A phenylalanine on a loop of bacterial acylphosphatase marks the site for this 93-residue minibinder, with several arginines and a pair of prolines nearby. All structures and binding outcomes here come from evaluating computed interfaces, and none has been measured.

Target sequence: MAVKRAHLWIEGRVQGVFYRAWTRQMATGLGLKGWVKNLPDGRVEAVFEGPEEKVQEAIKHCWQGPPAARVTDIDIQWEEPEGDYKGFEIRYY

Starting binder: SFYDMIVTARISFDENGEISDVVITDEEGVILNDSDELRNTVRNGDKLAAAKLRRLIANHLGPPRPGATYEFTVTMREIQKILKEVEKELEAQ

The two are predicted to dock like this:
Amino acid sequence: MAVKRAHLWIEGRVQGVFYRAWTRQMATGLGLKGWVKNLPDGRVEAVFEGPEEKVQEAIKHCWQGPPAARVTDIDIQWEEPEGDYKGFEIRYY
Amino acid sequence: SFYDMIVTARISFDENGEISDVVITDEEGVILNDSDELRNTVRNGDKLAAAKLRRLIANHLGPPRPGATYEFTVTMREIQKILKEVEKELEAQ
């Protein structure tokens, strides 16, 4: 069982469409930990930490997003897992 | 499922009868739409979104009055239906 951490920057029509709420529901359903937040420049930033196959599945889902979203690009940085997250949360800063 | 999420809508009206705020929270009290989601659509004068929200209030609580604040539960499905209908009508223009 390989634990991975993916750090994403998501571009497109991704704010104002409940993308963060959708992301929390999706990630929680996959058993992933981490967080999601809106950036001032209009992107969504997210971190997923957990089993590699579940992290990869979350990334695939992020291309779809909630119904009103229109994702145009996702930048991904793979990072060392920290193991400090208790669940998946929405951040506001 | 994301669509089955139960949320509380708190919708405020100014003294002119226009919507002045919309706050959507989950069952734990987490705000799902900070200043940008649906709030900005209504605050930027999108009359389609405002009309859909007025109809939602009327269906649950009766016609809204100026200066009042209304709070009621809905599903995320109902919220997403409003967003989808607004998007569809804008594309038809």

That phenylalanine, target F18, meets binder I24, L32, N33, M76, I79 and L83. Acidic binder residues pair with target R13, R20, R24 and R70. Each variant is made from the best design so far, called the template, and compared with it.

What follows from V23K/T41V, which changes residues in the binder's second strand and first helix that have no lasting contact with the target?

Prediction: The variant is more likely to bind, by the model, and becomes the template. Neither new residue engages the target, but binder L38 now meets target F18, and the backbone of binder F2 hydrogen-bonds to target Q25. The benefit seems indirect and cannot be assigned to either change.

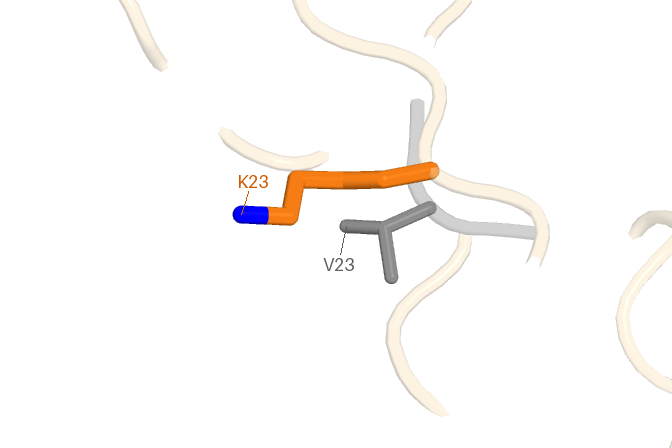
V23K, with the old side chain gray and the new one orange; target residues, blue in other close-ups, are too distant to appear. These views use one predicted model apiece and draw its polar contacts as dashes; the description keeps to bonds found in a majority of the models.

Binder M76, in the third helix, rests against target F18. How does M76V fare?

Prediction: This change is predicted to weaken binding greatly. The model finds no reliable placement for the binder, so new contacts cannot be read. Short, branched valine may fit the ring less well than flexible methionine, and it is also less suited to helices.

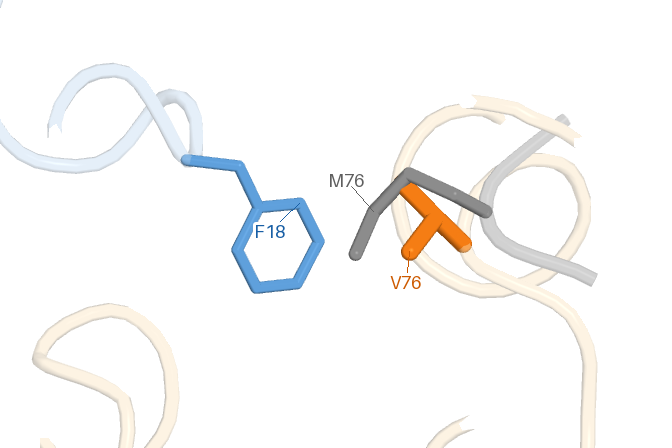
M76V beside target F18.

Binder loop residue F2 touches target A21, W22, Q25, P66 and P67, while binder I79, in the third helix, touches target F18. What does F2Y/I79W do?

Prediction: Binding is far less likely, by the model, and no dependable arrangement emerges. Tryptophan may crowd F18, or tyrosine's hydroxyl may suit the largely nonpolar patch poorly; the two effects cannot be separated.

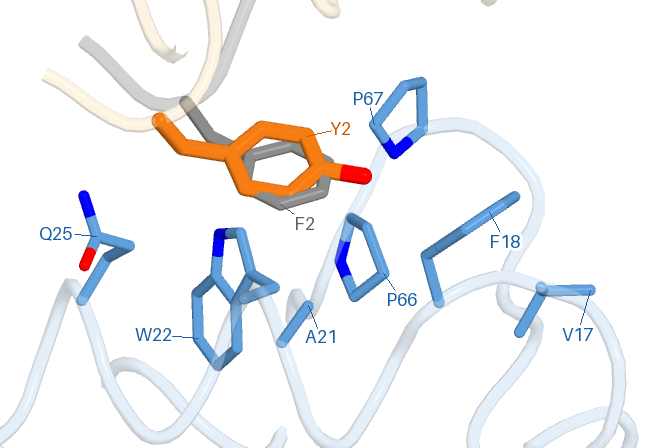
F2Y with target A21, W22, Q25, P66 and P67.

In the binder's first helix, E37 lies along target G16, V17 and F18, hydrogen-bonds to the F18 backbone and forms a salt bridge with target R20. What happens with E37D?

Prediction: The change is predicted to weaken binding. D37 touches only G16, bonding to its backbone. The charge is the same, but a side chain one carbon shorter apparently cannot reach R20.

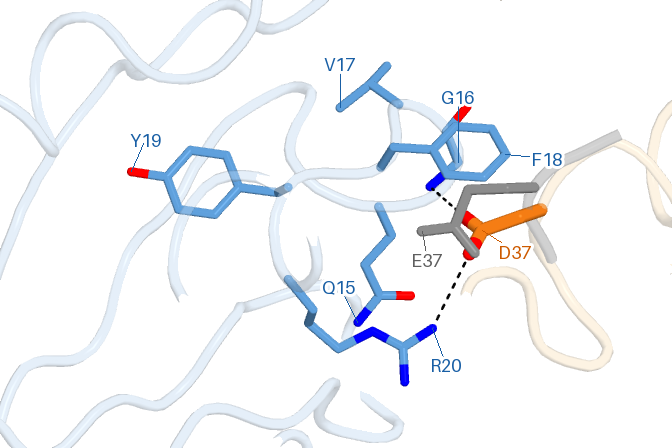
E37D near the target stretch from Q15 to R20.

Binder D26 forms a salt bridge from a loop to target R24. What is the effect of D26T?

Prediction: By the model, this variant is much less likely to bind. Threonine holds no target contact, and binder E37 trades its packing against target V17 and F18 for a hydrogen bond to target N38. Losing the charge pair is the likeliest cause.

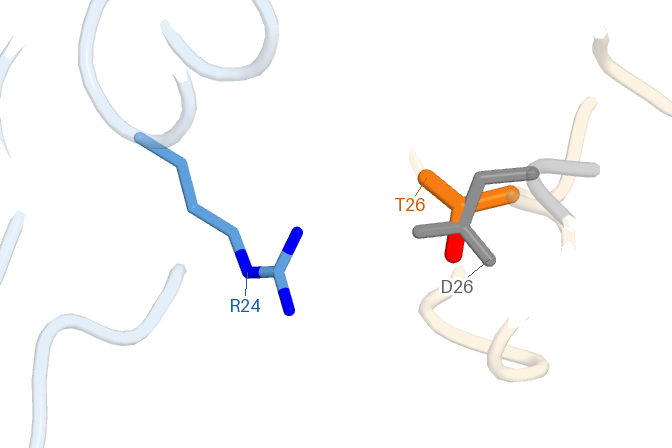
D26T beside target R24.

How does E87R affect the binder's third helix, where E87 forms salt bridges with target R13 and R70?

Prediction: Binding is predicted to weaken. R87 still touches R13, but both bridges vanish, and binder L83 and K84 lose contact with target A68. Repulsion between positive charges probably loosens this end of the helix.

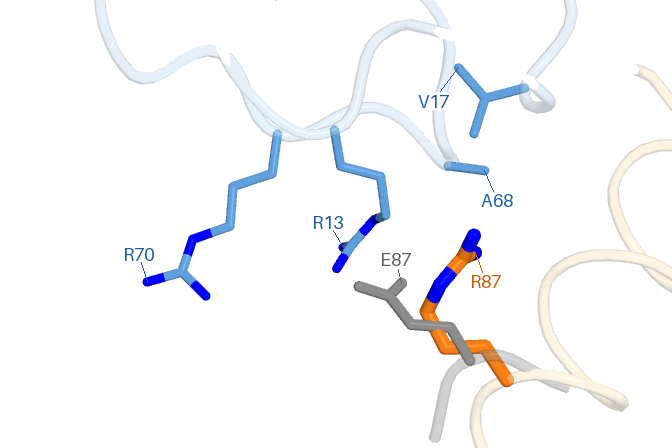
E87R with target R13, A68 and R70.

Binder L32, in the third strand, nestles against target F18 and A21. What comes of L32E?

Prediction: The model makes this variant less likely to bind. E32 leaves both partners and only grazes target Y92, while binder N33 also loses F18. A carboxylate seems a poor substitute for leucine on this nonpolar surface.

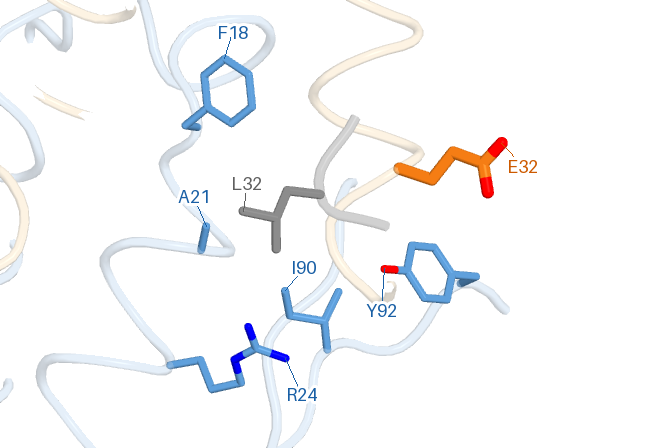
L32E among target F18, A21, R24 and Y92.

The backbone of binder loop residue I31 hydrogen-bonds to target Y92, and binder K84, in the third helix, lies against target P67 and A68. How does I31F/K84F compare?

Prediction: The pair is predicted to weaken binding. F31 keeps the bond and adds packing against Y92, but F84 has no stable partner, and binder F2 loses P67. Losses around that proline may outweigh the gain, though neither change is tested alone.

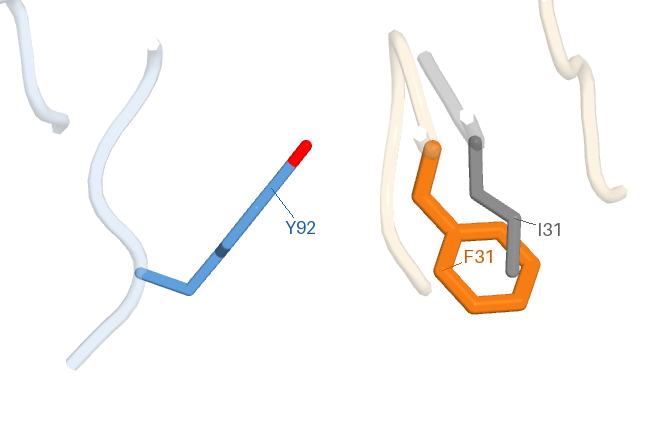
I31F beside target Y92.

What about L32M/D36V, replacing the binder leucine that contacts target F18 and A21 and a first-helix aspartate that skims target Q15 and G16?

Prediction: Binding is predicted to weaken sharply. M32 retains A21 but not F18, and binder E37 stops packing against target V17 and F18. Poorer coverage of the ring is a plausible reason, although D36V may contribute.

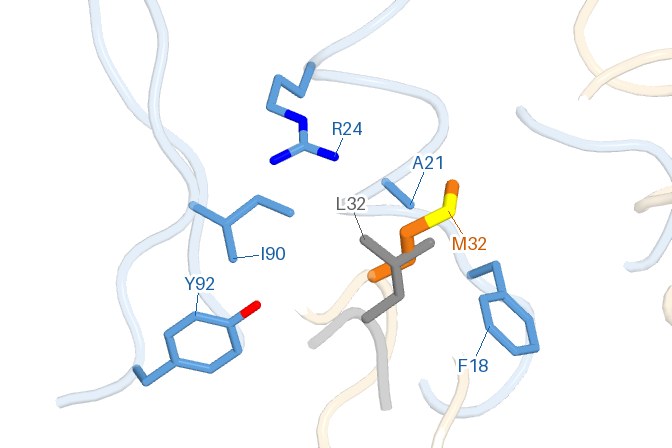
L32M with target F18, A21, R24 and I90.

In the binder's third helix, Q80 hydrogen-bonds to the backbones of target V17 and A68 and touches target P67, while L83 meets target V17, F18 and A68. What does Q80I/L83Q bring?

Prediction: The variant is far less likely to bind, by the model. I80 keeps only P67, Q83 touches F18 and bonds to the backbone of target G16, and binder F2 loses target P66 and P67. Exchanging the polar and nonpolar positions probably mismatches this surface.

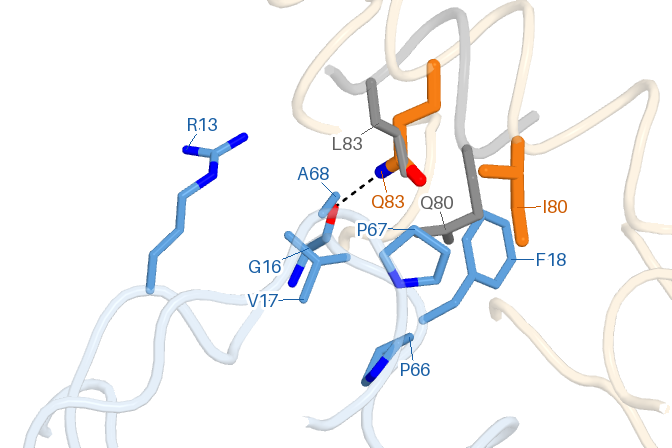
Q80I and L83Q with target G16, V17, F18, P67 and A68.

Binder I31 bonds through its backbone to target Y92, and binder S35, in the first helix, brushes target R20 and N38. Where does I31R/S35V lead?

Prediction: Binding becomes less likely, by the model. R31 preserves the backbone bond, V35 has no lasting partner, and binder E37 loses packing against target V17 and F18. The contacts at the changed positions do little to explain this result.

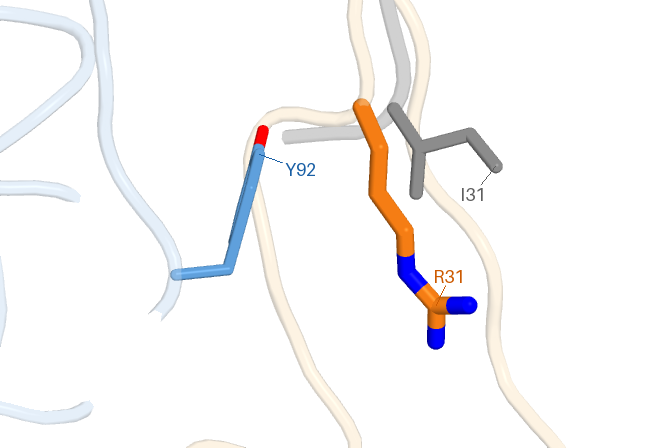
I31R beside target Y92.

Binder N33, in the third strand, sits against target F18. What does N33M do?

Prediction: This change is predicted to strengthen binding greatly, and it joins the template. M33 still touches F18, and new hydrogen bonds link the backbone of binder L32 to target R20 and binder E37 to the backbone of target G16. Some contacts at the binder's N-terminus are lost. Nonpolar methionine probably suits the aromatic ring better than a polar amide does.

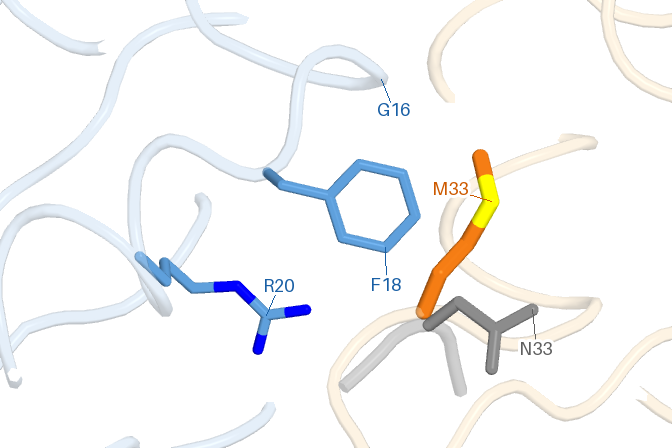
N33M with target G16, F18 and R20.

Binder I82, in the third helix, makes no persistent target contact. How does I82Q turn out?

Prediction: Modelled binding is essentially unchanged, and the template keeps I82. Q82 also stays clear of the target, which may explain the tolerance, while contacts elsewhere come and go.

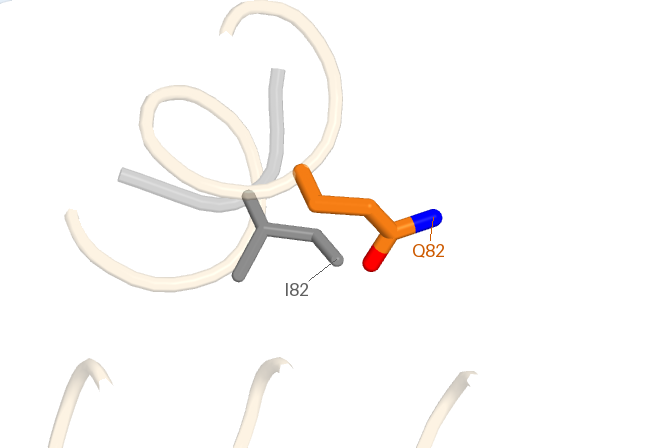
I82Q, with no target residue near enough to show.

Binder loop residue V30 lightly touches target R24, I90 and Y92, and binder M76 contacts target F18. What is expected of V30Q/M76L?

Prediction: Together they are predicted to weaken binding severely. Q30 hydrogen-bonds to Y92 and the I90 backbone, and L76 still meets F18, but binder N40 loses hydrogen bonds to target Q15, L39 and P40. Given M76V, a preference for methionine is plausible, though either change could be responsible.

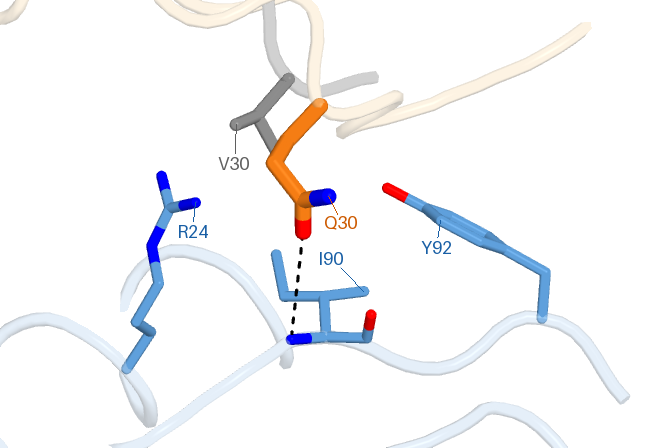
V30Q with target R24, I90 and Y92.

Binder L32 now touches target F18 and A21 and bonds through its backbone to target R20. What happens with L32F?

Prediction: The variant is much less likely to bind, by the model. F32 keeps F18 and A21 and reaches target R24 and I90, yet binder E37 and N40 lose hydrogen bonds to the target. The larger ring may win local contacts by displacing the binder's first helix.

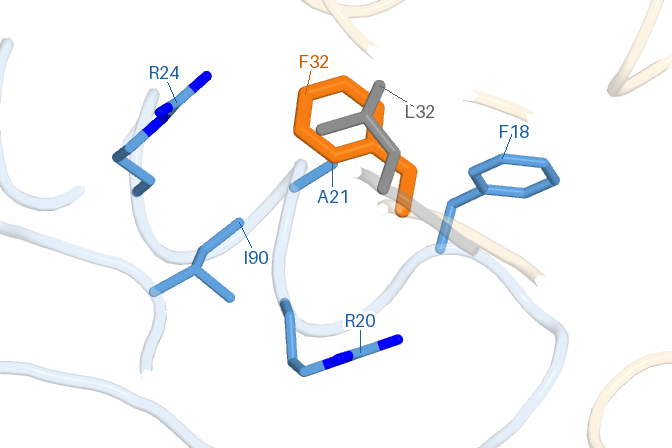
L32F among target F18, R20, A21, R24 and I90.

In the binder's first helix, N44 hydrogen-bonds to the backbone of target P40. What follows from N44K?

Prediction: The model finds binding about as likely as before, so the template retains N44. Lysine gives up the bond and lies against acidic target D41, perhaps a roughly even trade.

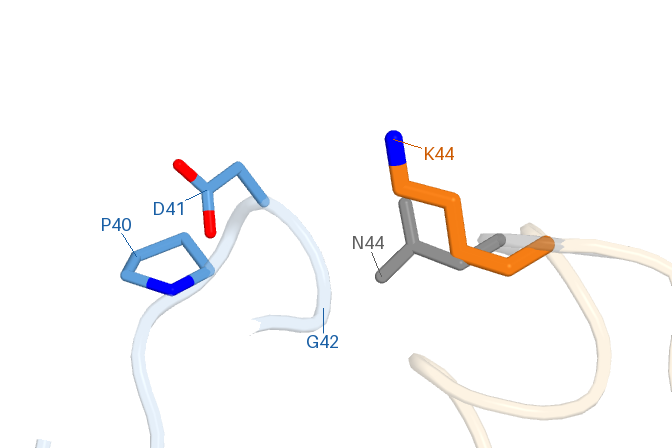
N44K with target P40, D41 and G42.

Binder E37 now pairs with target R20 and hydrogen-bonds to target N38 and the backbone of target G16. How does E37G fare?

Prediction: It is predicted to weaken binding drastically. G37 scarcely reaches G16, the binder shifts on the target, and binder I31 loses target Y92. As with E37D, the long acidic side chain appears to be an anchor; glycine may also destabilize the helix.

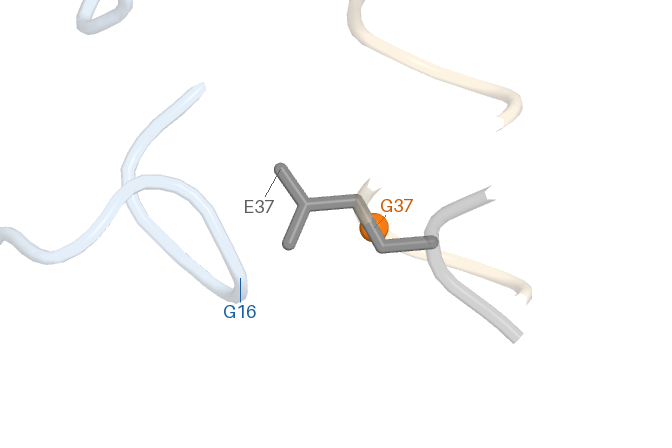
E37G near target G16, with the old binder overlaid on the new pose.

Binder K52, in the second helix, has no regular partner on the target. What is the effect of K52S?

Prediction: Binding is more likely, by the model, and the change is kept. S52 has no regular partner either. Binder V30 gains packing against target I90 and binder E37 against target Q15 and G16, while some contacts to target L39 and P40 disappear. Removing a positive charge may help at an arginine-rich site, but the contacts do not establish why.

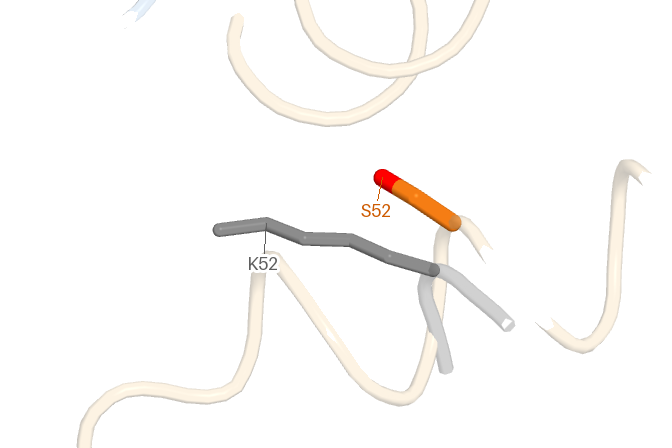
K52S, with no target residue near enough to show.

The best design carries V23K/N33M/T41V/K52S. It has a confidently modelled interface and is far more likely to bind than the starting binder, by the model.

Final binder: SFYDMIVTARISFDENGEISDVKITDEEGVILMDSDELRNVVRNGDKLAAASLRRLIANHLGPPRPGATYEFTVTMREIQKILKEVEKELEAQ

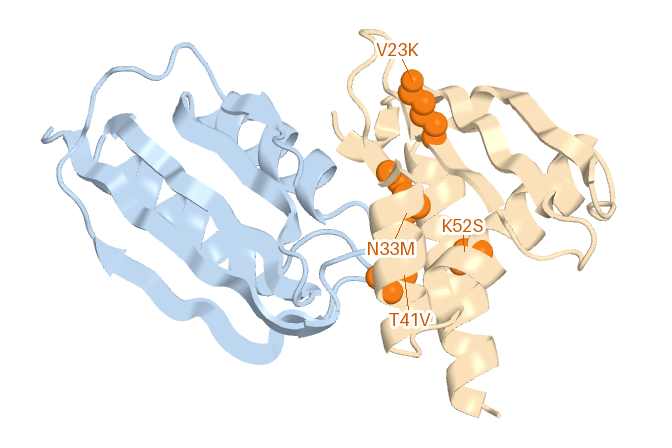
The final complex, with the target pale blue, the binder pale orange and side chains that differ from the start as orange spheres.

The predictions favor a fitted nonpolar enclosure for target F18, built from binder I24, L32, M33, M76, I79 and L83. Methionine at 33 gives the largest predicted gain, and leucine at 32 and methionine at 76 outperform every single replacement tried. Around this core, they favor acids facing the target's arginines: binder D26 for R24, a full-length glutamate at 37 for R20, and E87 for R13 and R70. Binder F2, Q80 and K84 cover the target's loop from P66 to A68 and seem worth keeping, though they are changed only in paired variants.

Binder positions 44 and 82 tolerate the changes tried, and positions without direct contact, such as 52, can still improve predicted binding. The things to avoid are shortening, neutralizing or reversing those acids, placing charge or ill-fitting side chains around target F18, and adding local contacts at the expense of the hydrogen bonds made by the binder's first helix.